# Recognizing an aspartate loop in chorismate mutase

An aspartate in a surface loop of chorismate mutase meets both chains of an antibody Fv, while neighboring helices offer a mixture of charged and nonpolar side chains. All structures and effects described here come from computational prediction, with no laboratory measurement behind them.

Target sequence: MRPFSLVALAALSLAGCTTTSTDSPALAPLLDAIEQRLSLAEDVALHKWDQGQPVQATQREQQVLAHVRAAAPAYGLTPQRAEAFFADQIEANKLVQYTLLSRWHRQGVAPDTPRQDLQQQLRPQLDRLQATLLGQLATFEQQPPRACAARLADALASRPVDNLTRNALIRATGQLCDKP

Starting antibody: VH: EVQLQESGPSLVKPSQTLSLTCSVTGDSIFGDSSSWIRKFPGNKLEYMGYIRFNGKASYHPSLKSRISITRDTSKNQHYLQLSSVTTEDTATYYCANGNRRYWGEGTLVTVSA VL: DIVLTQSPATLSVTPGDSVSLSCRASQSVSKLLHWYQQKSHESPRLLIKYAKDLLSGIPSRFSGSGSGTDFTLSINSVETEDFGMYFCQQSGGSPLTFGGGTKLEIK

In silico complex, binder last:
């Protein structure tokens, strides 16, 4: 009579069950990096409030996309894929800025949070995060989740963020699960 | 109209933690910052810290080791915790929105043995 | 910390007088200087944002001026409801700081 190893079978089942919720280990770090870039949007909006400048910065946005296209091959990304992803990052950041500025205009005044200089402080931070995001996107592309759209939806829904940040994350990932 | 109201104990013993709640009515705190300010005897005002719409808090450096500002957006409330209080923390505590257009009525907290 | 020095500490006036209250910053805060009124037993009330922008609902007898380090709150023809404390506050640097206040009182 062979002794049965229910304990061994149970251990294998538990190991399998505990890893299925993380079958795309690159998704959470990518979302973390996106959220980090979005966290600068209020400071950019405060600068634009103080200076009376529009949120739309077409020339700067085109420069960012051109730099992203040029940098993409070094990460193993096509220029078109990297550009589509960063267009979503730009639009998500603008979603946050427009939402905040709309509320401040209704209230007649913006928060008096200490300001960061756009050129000397904010743009260097955004540029550093560009490199981080290209790296995280490249890592995500190596191990995309099987049902990508469903896994992304679950990750976005369960993320412990406020509704504005969640909506911006949704916008920022709008093309993430697109087929090549 | 936006209204803010502080609530919590009026008397706290030294070394205890002061805990205050700010309840907001008339608008959502979604998309706005919130702050705590205190007024010492002698009319000195101190900005204690704020919490951004995204939940990130920043604090006055002198308070950083003993202060926590948090919120519950579903209850439309902000919270102040100040640990290890001394008699020097006796003040009137105010909550305000991020642009300080709207203030609570203030609550006097006395720290005394 | 950016120190805001308000002068005078006390200003005694008769209703109808015009007055100016000074706030001086220890370093430039650009236009990021705001003015509050606080009457006895009330919360602070924001009057002026960004040195000179009057909030809606604040009487036009209040005005602000200045930039950089020197700022002034002016009240043209003081009314009886204007008596109380006036504070300046800066948001140009961290941490945010308030001035020590000017008490406007009846002579």
């Amino acid at each position: 009579m062979r002794p049965f190893s229910l304990v061994a079978l149970a251990a294998l089942s538990l190991a399998g069950c505990t890893t299925t919720s993380t079958d795309s280990p690159a998704l959470a770090p990518l979302l973390d990096a996106i959220e980090q870039r979005l966290s600068l949007a209020e400071d950019v909006a405060l600068h634009k409030w103080d200076q009376g400048q529009p949120v739309q910065a077409t020339q700067r946005e085109q420069q960012v996309l051109a730099h992203v296209r040029a940098a993409a091959p070094a990460y193993g990304l096509t220029p078109q894929r990297a550009e589509a992803f960063f267009a979503d990052q730009i639009e998500a950041n603008k979603l946050v800025q427009y939402t905040l500025l709309s509320r401040w205009h209704r209230q007649g005044v913006a928060p008096d949070t200490p300001r960061q200089d756009l050129q000397q402080q904010l743009r260097p931070q955004l540029d550093r995060l560009q490199a981080t995001l290209l790296g995280q996107l490249a890592t995500f592309e190596q191990q995309p989740p099987r049902a990508c759209a469903a896994r992304l939806a679950d990750a976005l829904a369960s993320r412990p963020v406020d509704n504005l940040t969640r909506n911006a994350l949704i916008r920022a990932t709008g093309q993430l699960c697109d087929k090549p | 109209e936006v209204q803010l109201q502080e609530s919590g104990p009026s008397l706290v013993k030294p070394s205890q933690t002061l805990s205050l709640t700010c309840s907001v009515t008339g608008d959502s705190i979604f998309g706005d910052s919130s702050s705590w300010i205190r007024k010492f005897p002698g009319n000195k005002l101190e900005y204690m810290g704020y919490i951004r719409f995204n939940g990130k808090a920043s604090y006055h450096p002198s308070l950083k080791s003993r202060i926590s500002i948090t919120r519950d957006t579903s209850k439309n409330q902000h919270y102040l915790q100040l640990s290890s209080v001394t008699t020097e923390d006796t003040a009137t505590y105010y909550c305000a929105n991020g642009n300080r257009r709207y203030w609570g009525e203030g609550t006097l907290v006395t720290v005394s043995a | 910390d950016i120190v805001l020095t308000q002068s005078p500490a006390t200003l005694s006036v008769t209703p109808g007088d015009s007055v100016s209250l000074s706030c001086r910053a220890s370093q430039s805060v650009s236009k990021l200087l705001h003015w509050y009124q606080q009457k006895s037993h009330e919360s602070p009330r924001l009057l002026i944002k960004y040195a000179k922008d009057l909030l809606s609902g604040i009487p036009s007898r209040f005005s602000g001026s200045g930039s950089g380090t020197d700022f002034t709150l002016s009240i043209n023809s003081v009314e009886t409801e204007d008596f109380g404390m006036y504070f300046c506050q800066q948001s140009g640097g961290s941490p945010l700081t308030f001035g020590g206040g000017t008490k406007l009182e009846i002579k």

Numbering runs sequentially along each chain, not by an antibody convention. Antibody residues are marked heavy-chain or light-chain; unmarked residues, such as that aspartate, D112, belong to the target. Each variant is built on and compared with the parent, the best design up to that point.

## The loop and its neighboring helices

The first variant combines heavy-chain R52Y and N99W with light-chain S94V. In the parent, heavy-chain R52 forms salt bridges with E42 and D43, heavy-chain N99 hydrogen-bonds to Q107 and the V109 backbone, and light-chain S94 rests against P114. Predicted affinity worsens sharply. The variant cannot be placed reliably on the target, so no contacts explain the loss.

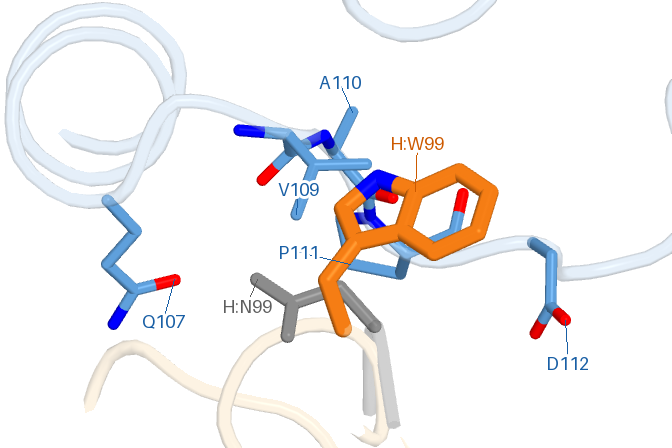
Heavy-chain N99W is laid onto the parent's pose near target Q107, V109 and P111, with the old side chain gray, the new one orange and the target blue. Only one of the repeated predictions is pictured each time, with dashes for its possible hydrogen bonds; the text follows the consensus of the predictions, so the two can differ.

Heavy-chain R52N and N99I revisit two of those positions, joined by light-chain S91W, where serine lies against D112. This variant is predicted to bind far worse than the parent. The isoleucine contacts Q107, V109 and P111, and the tryptophan meets D112, but the asparagine offers E42 only a hydrogen bond. Lost salt bridges may be responsible, along with a lost backbone bond between heavy-chain G98 and D112.

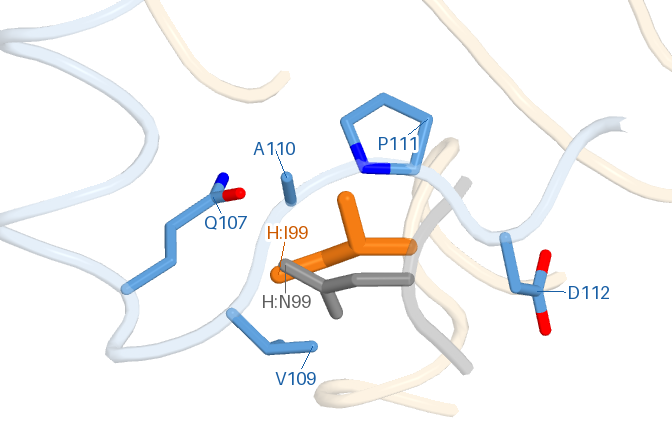
Heavy-chain N99I is shown beside target Q107, V109 and P111.

Next come heavy-chain F53Y and R101Q. The phenylalanine sits among E42, V96, L100, D162 and L164, and the arginine hydrogen-bonds to the Q107 backbone. The pair is computed to enhance affinity, and this variant becomes the parent. The tyrosine retains E42, L100 and L164, while the glutamine only grazes Q107 and V109. Light-chain H34 and S91 gain hydrogen bonds to D112, so the benefit may be indirect; neither substitution can be credited alone.

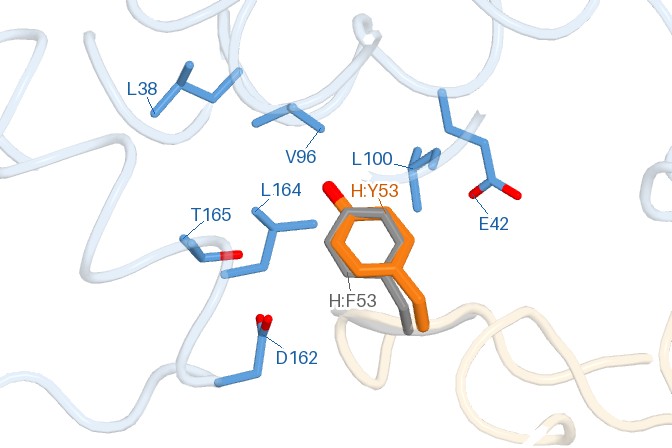
Heavy-chain F53Y is shown among target E42, L100, D162 and L164.

## The acidic patch and the loop proline

Heavy-chain R52K alters the partner of E42 and D43. With it come light-chain Y50N, whose tyrosine now hydrogen-bonds to R115, and light-chain L96D, whose leucine lies against P114. Modelled affinity drops steeply. The lysine keeps the salt bridges and the aspartate still meets P114, but the asparagine has no lasting contact. Losing the R115 bond and placing a carboxylate near D112 are both plausible costs.

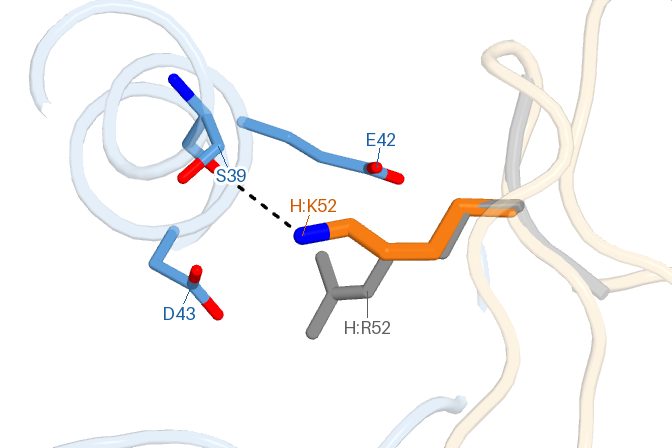
Heavy-chain R52K is shown with target S39, E42 and D43.

Heavy-chain R52Q and Y53R, with light-chain L96A, replace the salt-bridging arginine, the ring against E42, L100 and L164, and the leucine on P114. The result is a much weaker predicted binder. The new arginine pairs with E42 and D162 but lies near the positive R103, while the glutamine and alanine hardly reach the target. Salt bridges at a new position apparently cannot make up for what is removed.

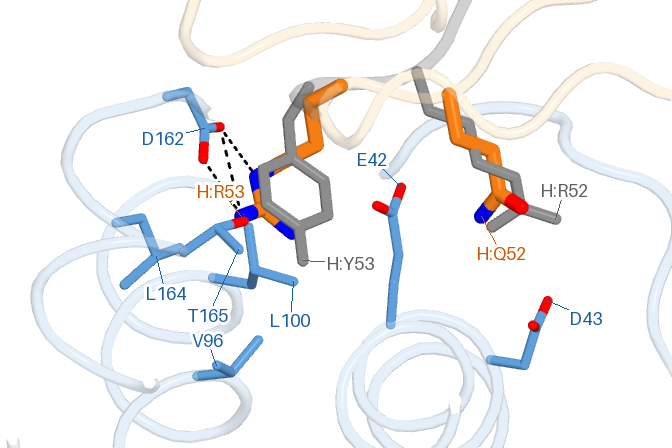
Heavy-chain Y53R and R52Q are shown with target E42, D43, D162 and L164.

Another variant takes heavy-chain N99R with light-chain Y50H and L96G, at residues contacting V109, R115 and P114 respectively. The set is computed to be strongly affinity-reducing. The arginine hydrogen-bonds to Q107 and the histidine to D112, but the glycine scarcely meets P114. D112 also loses its salt bridge to heavy-chain R100 and its hydrogen bonds to light-chain H34 and Q89, which probably outweighs the gains.

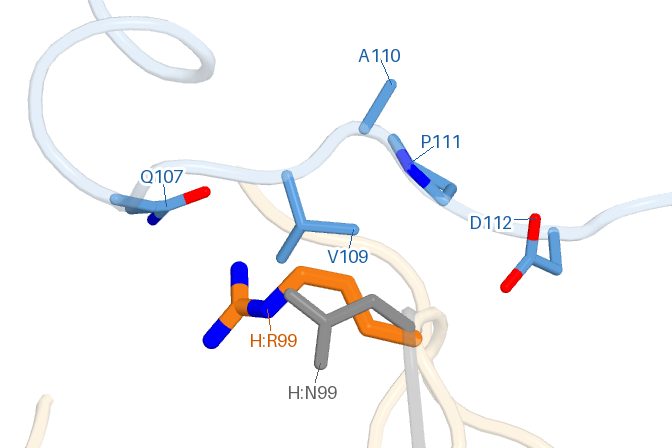
Heavy-chain N99R is shown beside target Q107, V109 and D112.

## The rim of the site

Heavy-chain I29N and D32Q accompany light-chain Y50F. The isoleucine brushes Q107, the aspartate hydrogen-bonds to it, and the tyrosine bonds to R115. Expected affinity falls greatly. The asparagine makes a backbone hydrogen bond to Q107 and the glutamine bonds to R103, while phenylalanine, lacking a hydroxyl, only skims D50 and R115. The missing hydroxyl or the loss of negative charge near R103 could be the cause.

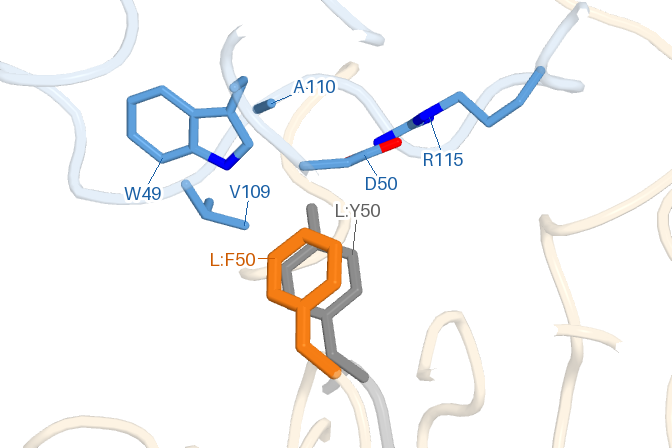
Light-chain Y50F is shown with target W49, D50 and R115.

Heavy-chain G31S joins light-chain K31R and L96H. The glycine lightly touches R103, the lysine bonds to the D50 backbone, and the leucine contacts P114. This variant is modelled as a far poorer binder than the parent. The histidine stays on P114, but the serine finds no stable partner and the arginine only grazes D50. Losing that hydrogen bond may contribute, as may losing the backbone bond between light-chain S91 and R115.

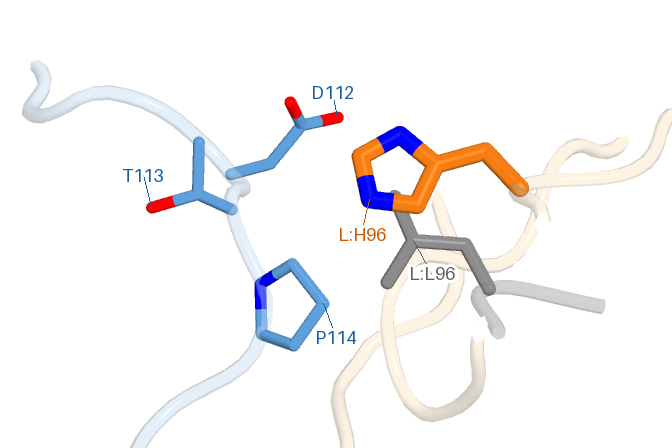
Light-chain L96H is shown beside target D112, T113 and P114.

## The flanks of the loop

Heavy-chain G98A and N99I arrive with light-chain L32I. The glycine bonds backbone to backbone with D112, the asparagine lies against V109, and the leucine against R115. The combination is predicted to enhance affinity and is carried forward as the parent. The alanine keeps the backbone bond, both heavy-chain replacements gain contact with P111, and the V109 and R115 contacts persist. Nonpolar cover for P111 is a likely benefit, although no substitution is isolated.

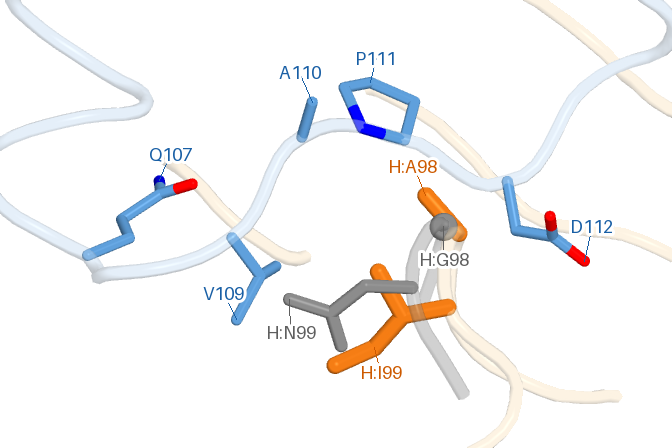
Heavy-chain N99I and G98A are shown with target V109, P111 and D112.

Heavy-chain A98G removes the methyl group beside P111, while light-chain S91F replaces a serine that hydrogen-bonds to D112 and, through its backbone, to R115. Predicted affinity worsens. The backbone bonds survive and the phenylalanine lies against D112 and R115. However, the glycine gives up P111 and the ring cannot hydrogen-bond to the carboxylate; either loss could matter.

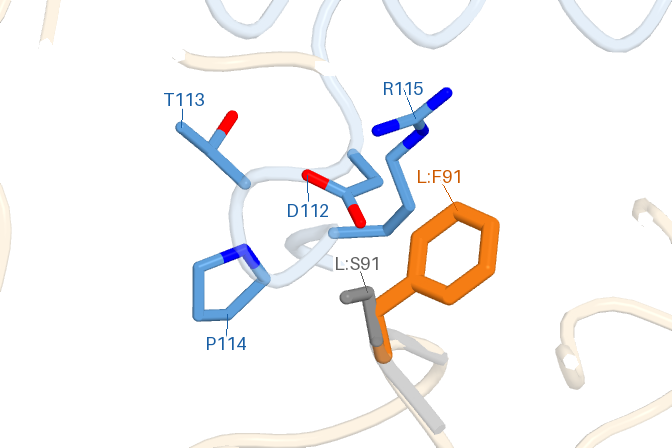
Light-chain S91F is shown beside target D112, P114 and R115.

Heavy-chain R52K and I99V are combined with light-chain G92W. The arginine pairs with E42 and D43, the isoleucine covers V109 and P111, and the glycine brushes R115. The variant is expected to bind far less well than the parent. This time lysine bridges only to E42, valine trades P111 for A110, and tryptophan adds little contact. The losses at D43 and P111 offer a possible explanation.

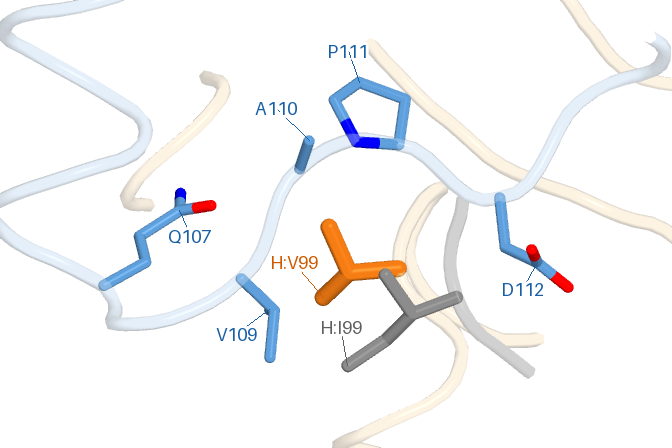
Heavy-chain I99V is shown with target V109, A110 and P111.

## The pocket around D112

Heavy-chain F30D changes a residue that now has no stable target contact. It comes with light-chain S91F and G92H, at the serine bonded to D112 and the glycine near R115. The set is computed to reduce affinity. The aspartate hydrogen-bonds to N163, though close to the like-charged D162; the phenylalanine presses on D112 and R115, and the histidine stays peripheral. D112 loses its hydrogen bonds from light-chain positions 91 and 34, a likely cost.

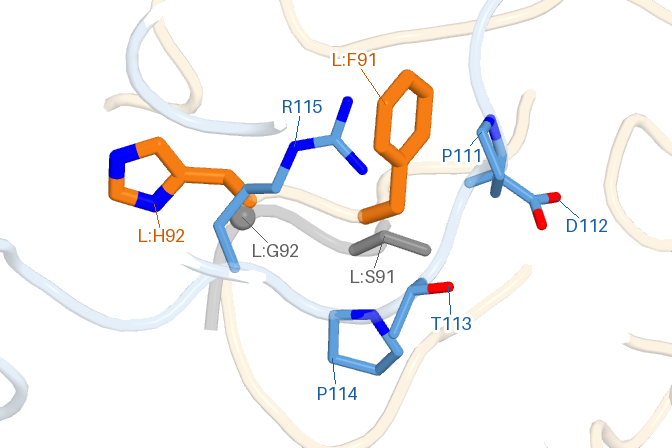
Light-chain S91F and G92H are shown with target P111, D112 and R115.

Light-chain S91F and G92H are then made alone, replacing the same serine and glycine beside D112 and R115. Modelled affinity worsens greatly. The ring again contacts both, the same D112 hydrogen bonds disappear, and now the backbone bond to R115 goes too. Since the preceding variant differs only by heavy-chain F30D, that substitution appears to soften the loss.

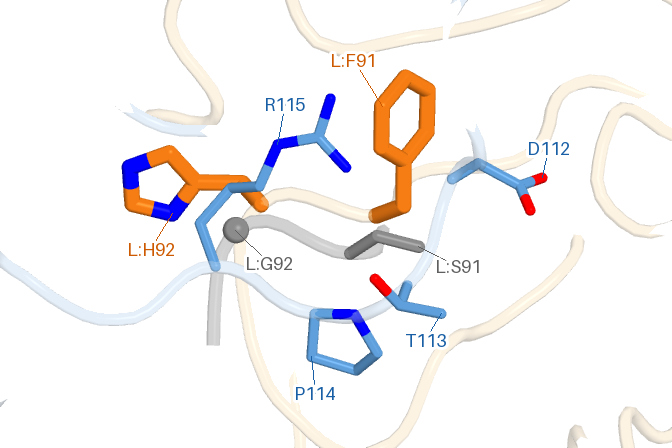
Light-chain S91F and G92H are shown with target D112, P114 and R115.

Heavy-chain F30L and R52M, with light-chain S91N, replace the unengaged phenylalanine, the arginine on E42 and D43, and the serine on D112 and R115. This is a far worse predicted binder than the parent. No dependable arrangement emerges, leaving its contacts unknown, although methionine cannot supply the arginine's salt bridges.

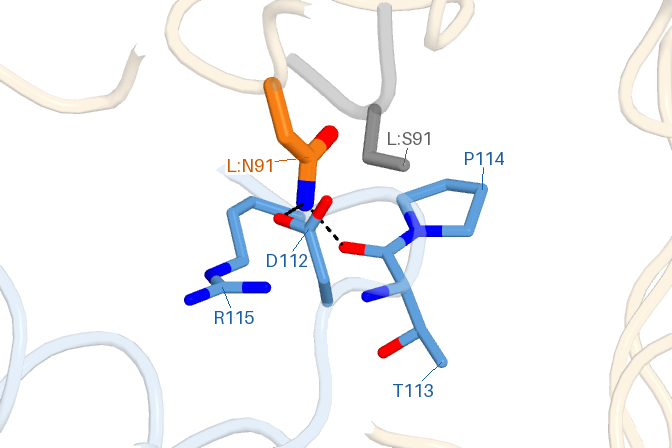
Light-chain S91N is shown near target D112, T113 and R115.

Light-chain H34K and S91A both replace hydrogen-bond partners of D112. The pair is computed to be strongly affinity-reducing. The lysine forms a salt bridge with D112, and the alanine touches it while keeping the backbone bond to R115. This suggests that well-placed hydrogen bonds suit the aspartate better than an added charge, which is costly to strip of water.

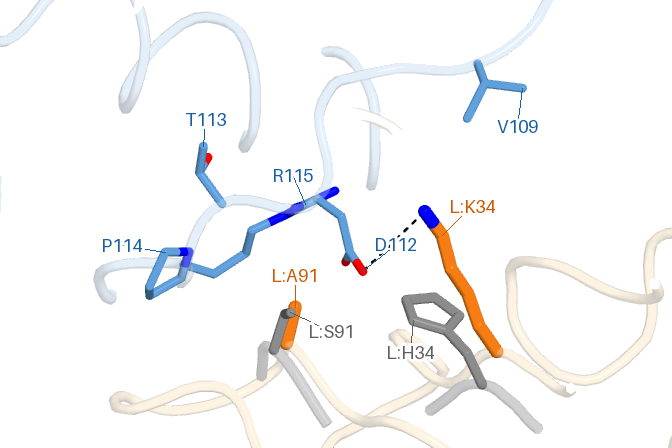
Light-chain S91A and H34K are shown around target V109, D112 and R115.

Heavy-chain R100Y joins light-chain H34M and L96F. The arginine forms a salt bridge with D112, the histidine hydrogen-bonds to it, and the leucine now only skims D112 and P114. Expected affinity declines steeply. The tyrosine retains a bond to the D112 backbone, the methionine hardly reaches that residue, and the phenylalanine spreads across D112, T113 and P114. Extra packing seems a poor exchange for the carboxylate's polar partners.

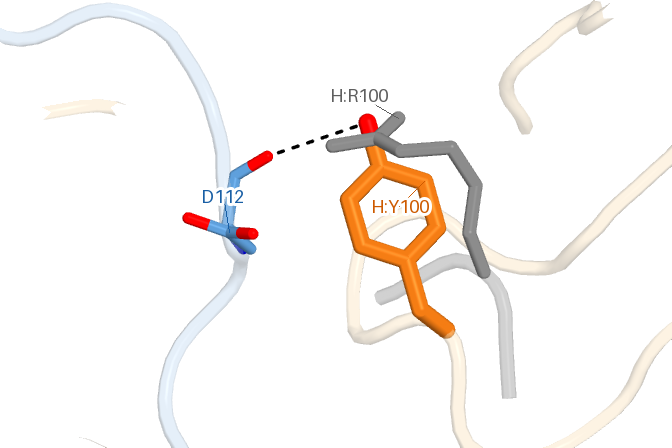
Heavy-chain R100Y is shown with target D112.

## The helix face at R103

Heavy-chain F30D, G31L and I99G replace two residues without stable contacts and the isoleucine on V109 and P111. The variant is predicted to bind better than the parent and is kept. The leucine settles against T99, R103 and L164, while the aspartate grazes N163 and the glycine only skims the loop. R103 also gains a salt bridge from heavy-chain D27 and a backbone hydrogen bond from heavy-chain S28. Engaging this helix plausibly outweighs the lost loop packing, though individual contributions are unresolved.

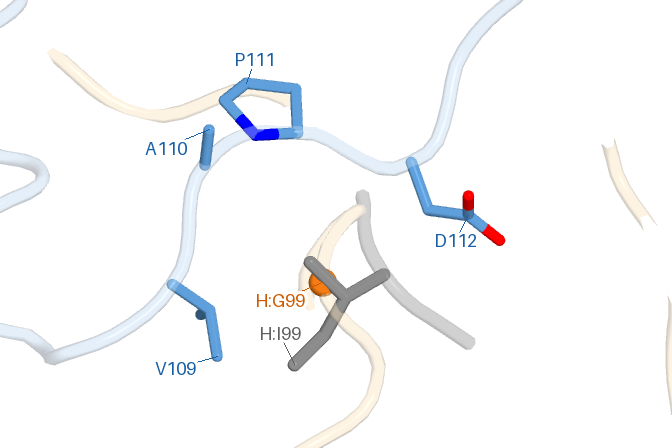
Heavy-chain I99G is shown beside target V109, A110, P111 and D112.

## The whole interface

That last variant is the best overall, with predicted binding far better than the start. It carries heavy-chain F30D, G31L, F53Y, G98A, N99G and R101Q, plus light-chain L32I, and its interface is modelled with confidence.

Final antibody: VH: EVQLQESGPSLVKPSQTLSLTCSVTGDSIDLDSSSWIRKFPGNKLEYMGYIRYNGKASYHPSLKSRISITRDTSKNQHYLQLSSVTTEDTATYYCANAGRQYWGEGTLVTVSA VL: DIVLTQSPATLSVTPGDSVSLSCRASQSVSKILHWYQQKSHESPRLLIKYAKDLLSGIPSRFSGSGSGTDFTLSINSVETEDFGMYFCQQSGGSPLTFGGGTKLEIK

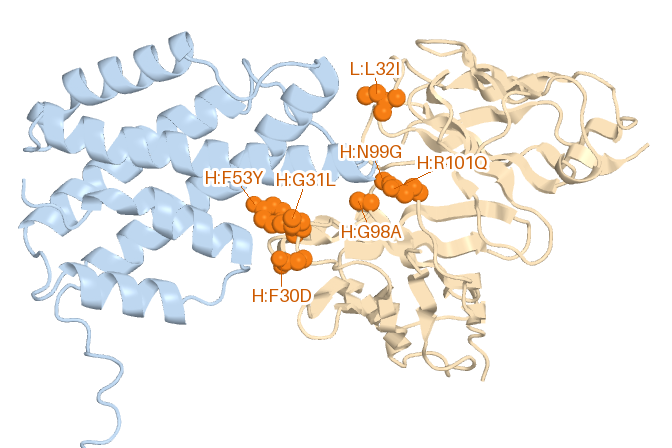
The final complex shows the target in pale blue and the antibody in pale orange, with side chains that differ from the start as orange spheres.

The predictions favor a polar pocket for D112: arginine at heavy-chain 100, hydrogen bonds from light-chain H34, Q89 and S91, and a backbone bond from heavy-chain 98. Around it they favor modest nonpolar contacts, with heavy-chain A98 on P111, and heavy-chain Y50 and light-chain L96 on P114. Heavy-chain 99 is less prescribed, since both isoleucine and glycine appear in improved variants.

On the helices, the favored arrangement is arginine at heavy-chain 52 for E42 and D43, an aromatic ring at heavy-chain 53 against L100 and L164, leucine at heavy-chain 31, and aspartates at heavy-chain 27 and 32 for R103.

The predictions argue against bulky rings at light-chain 91 and against trading the hydrogen bonds of D112 for packing or extra charge. Every variant that replaces heavy-chain R52, light-chain Y50 or light-chain L96 also fares far worse. Those substitutions always come with others, so the case for keeping each residue rests on a recurring pattern rather than an isolated test.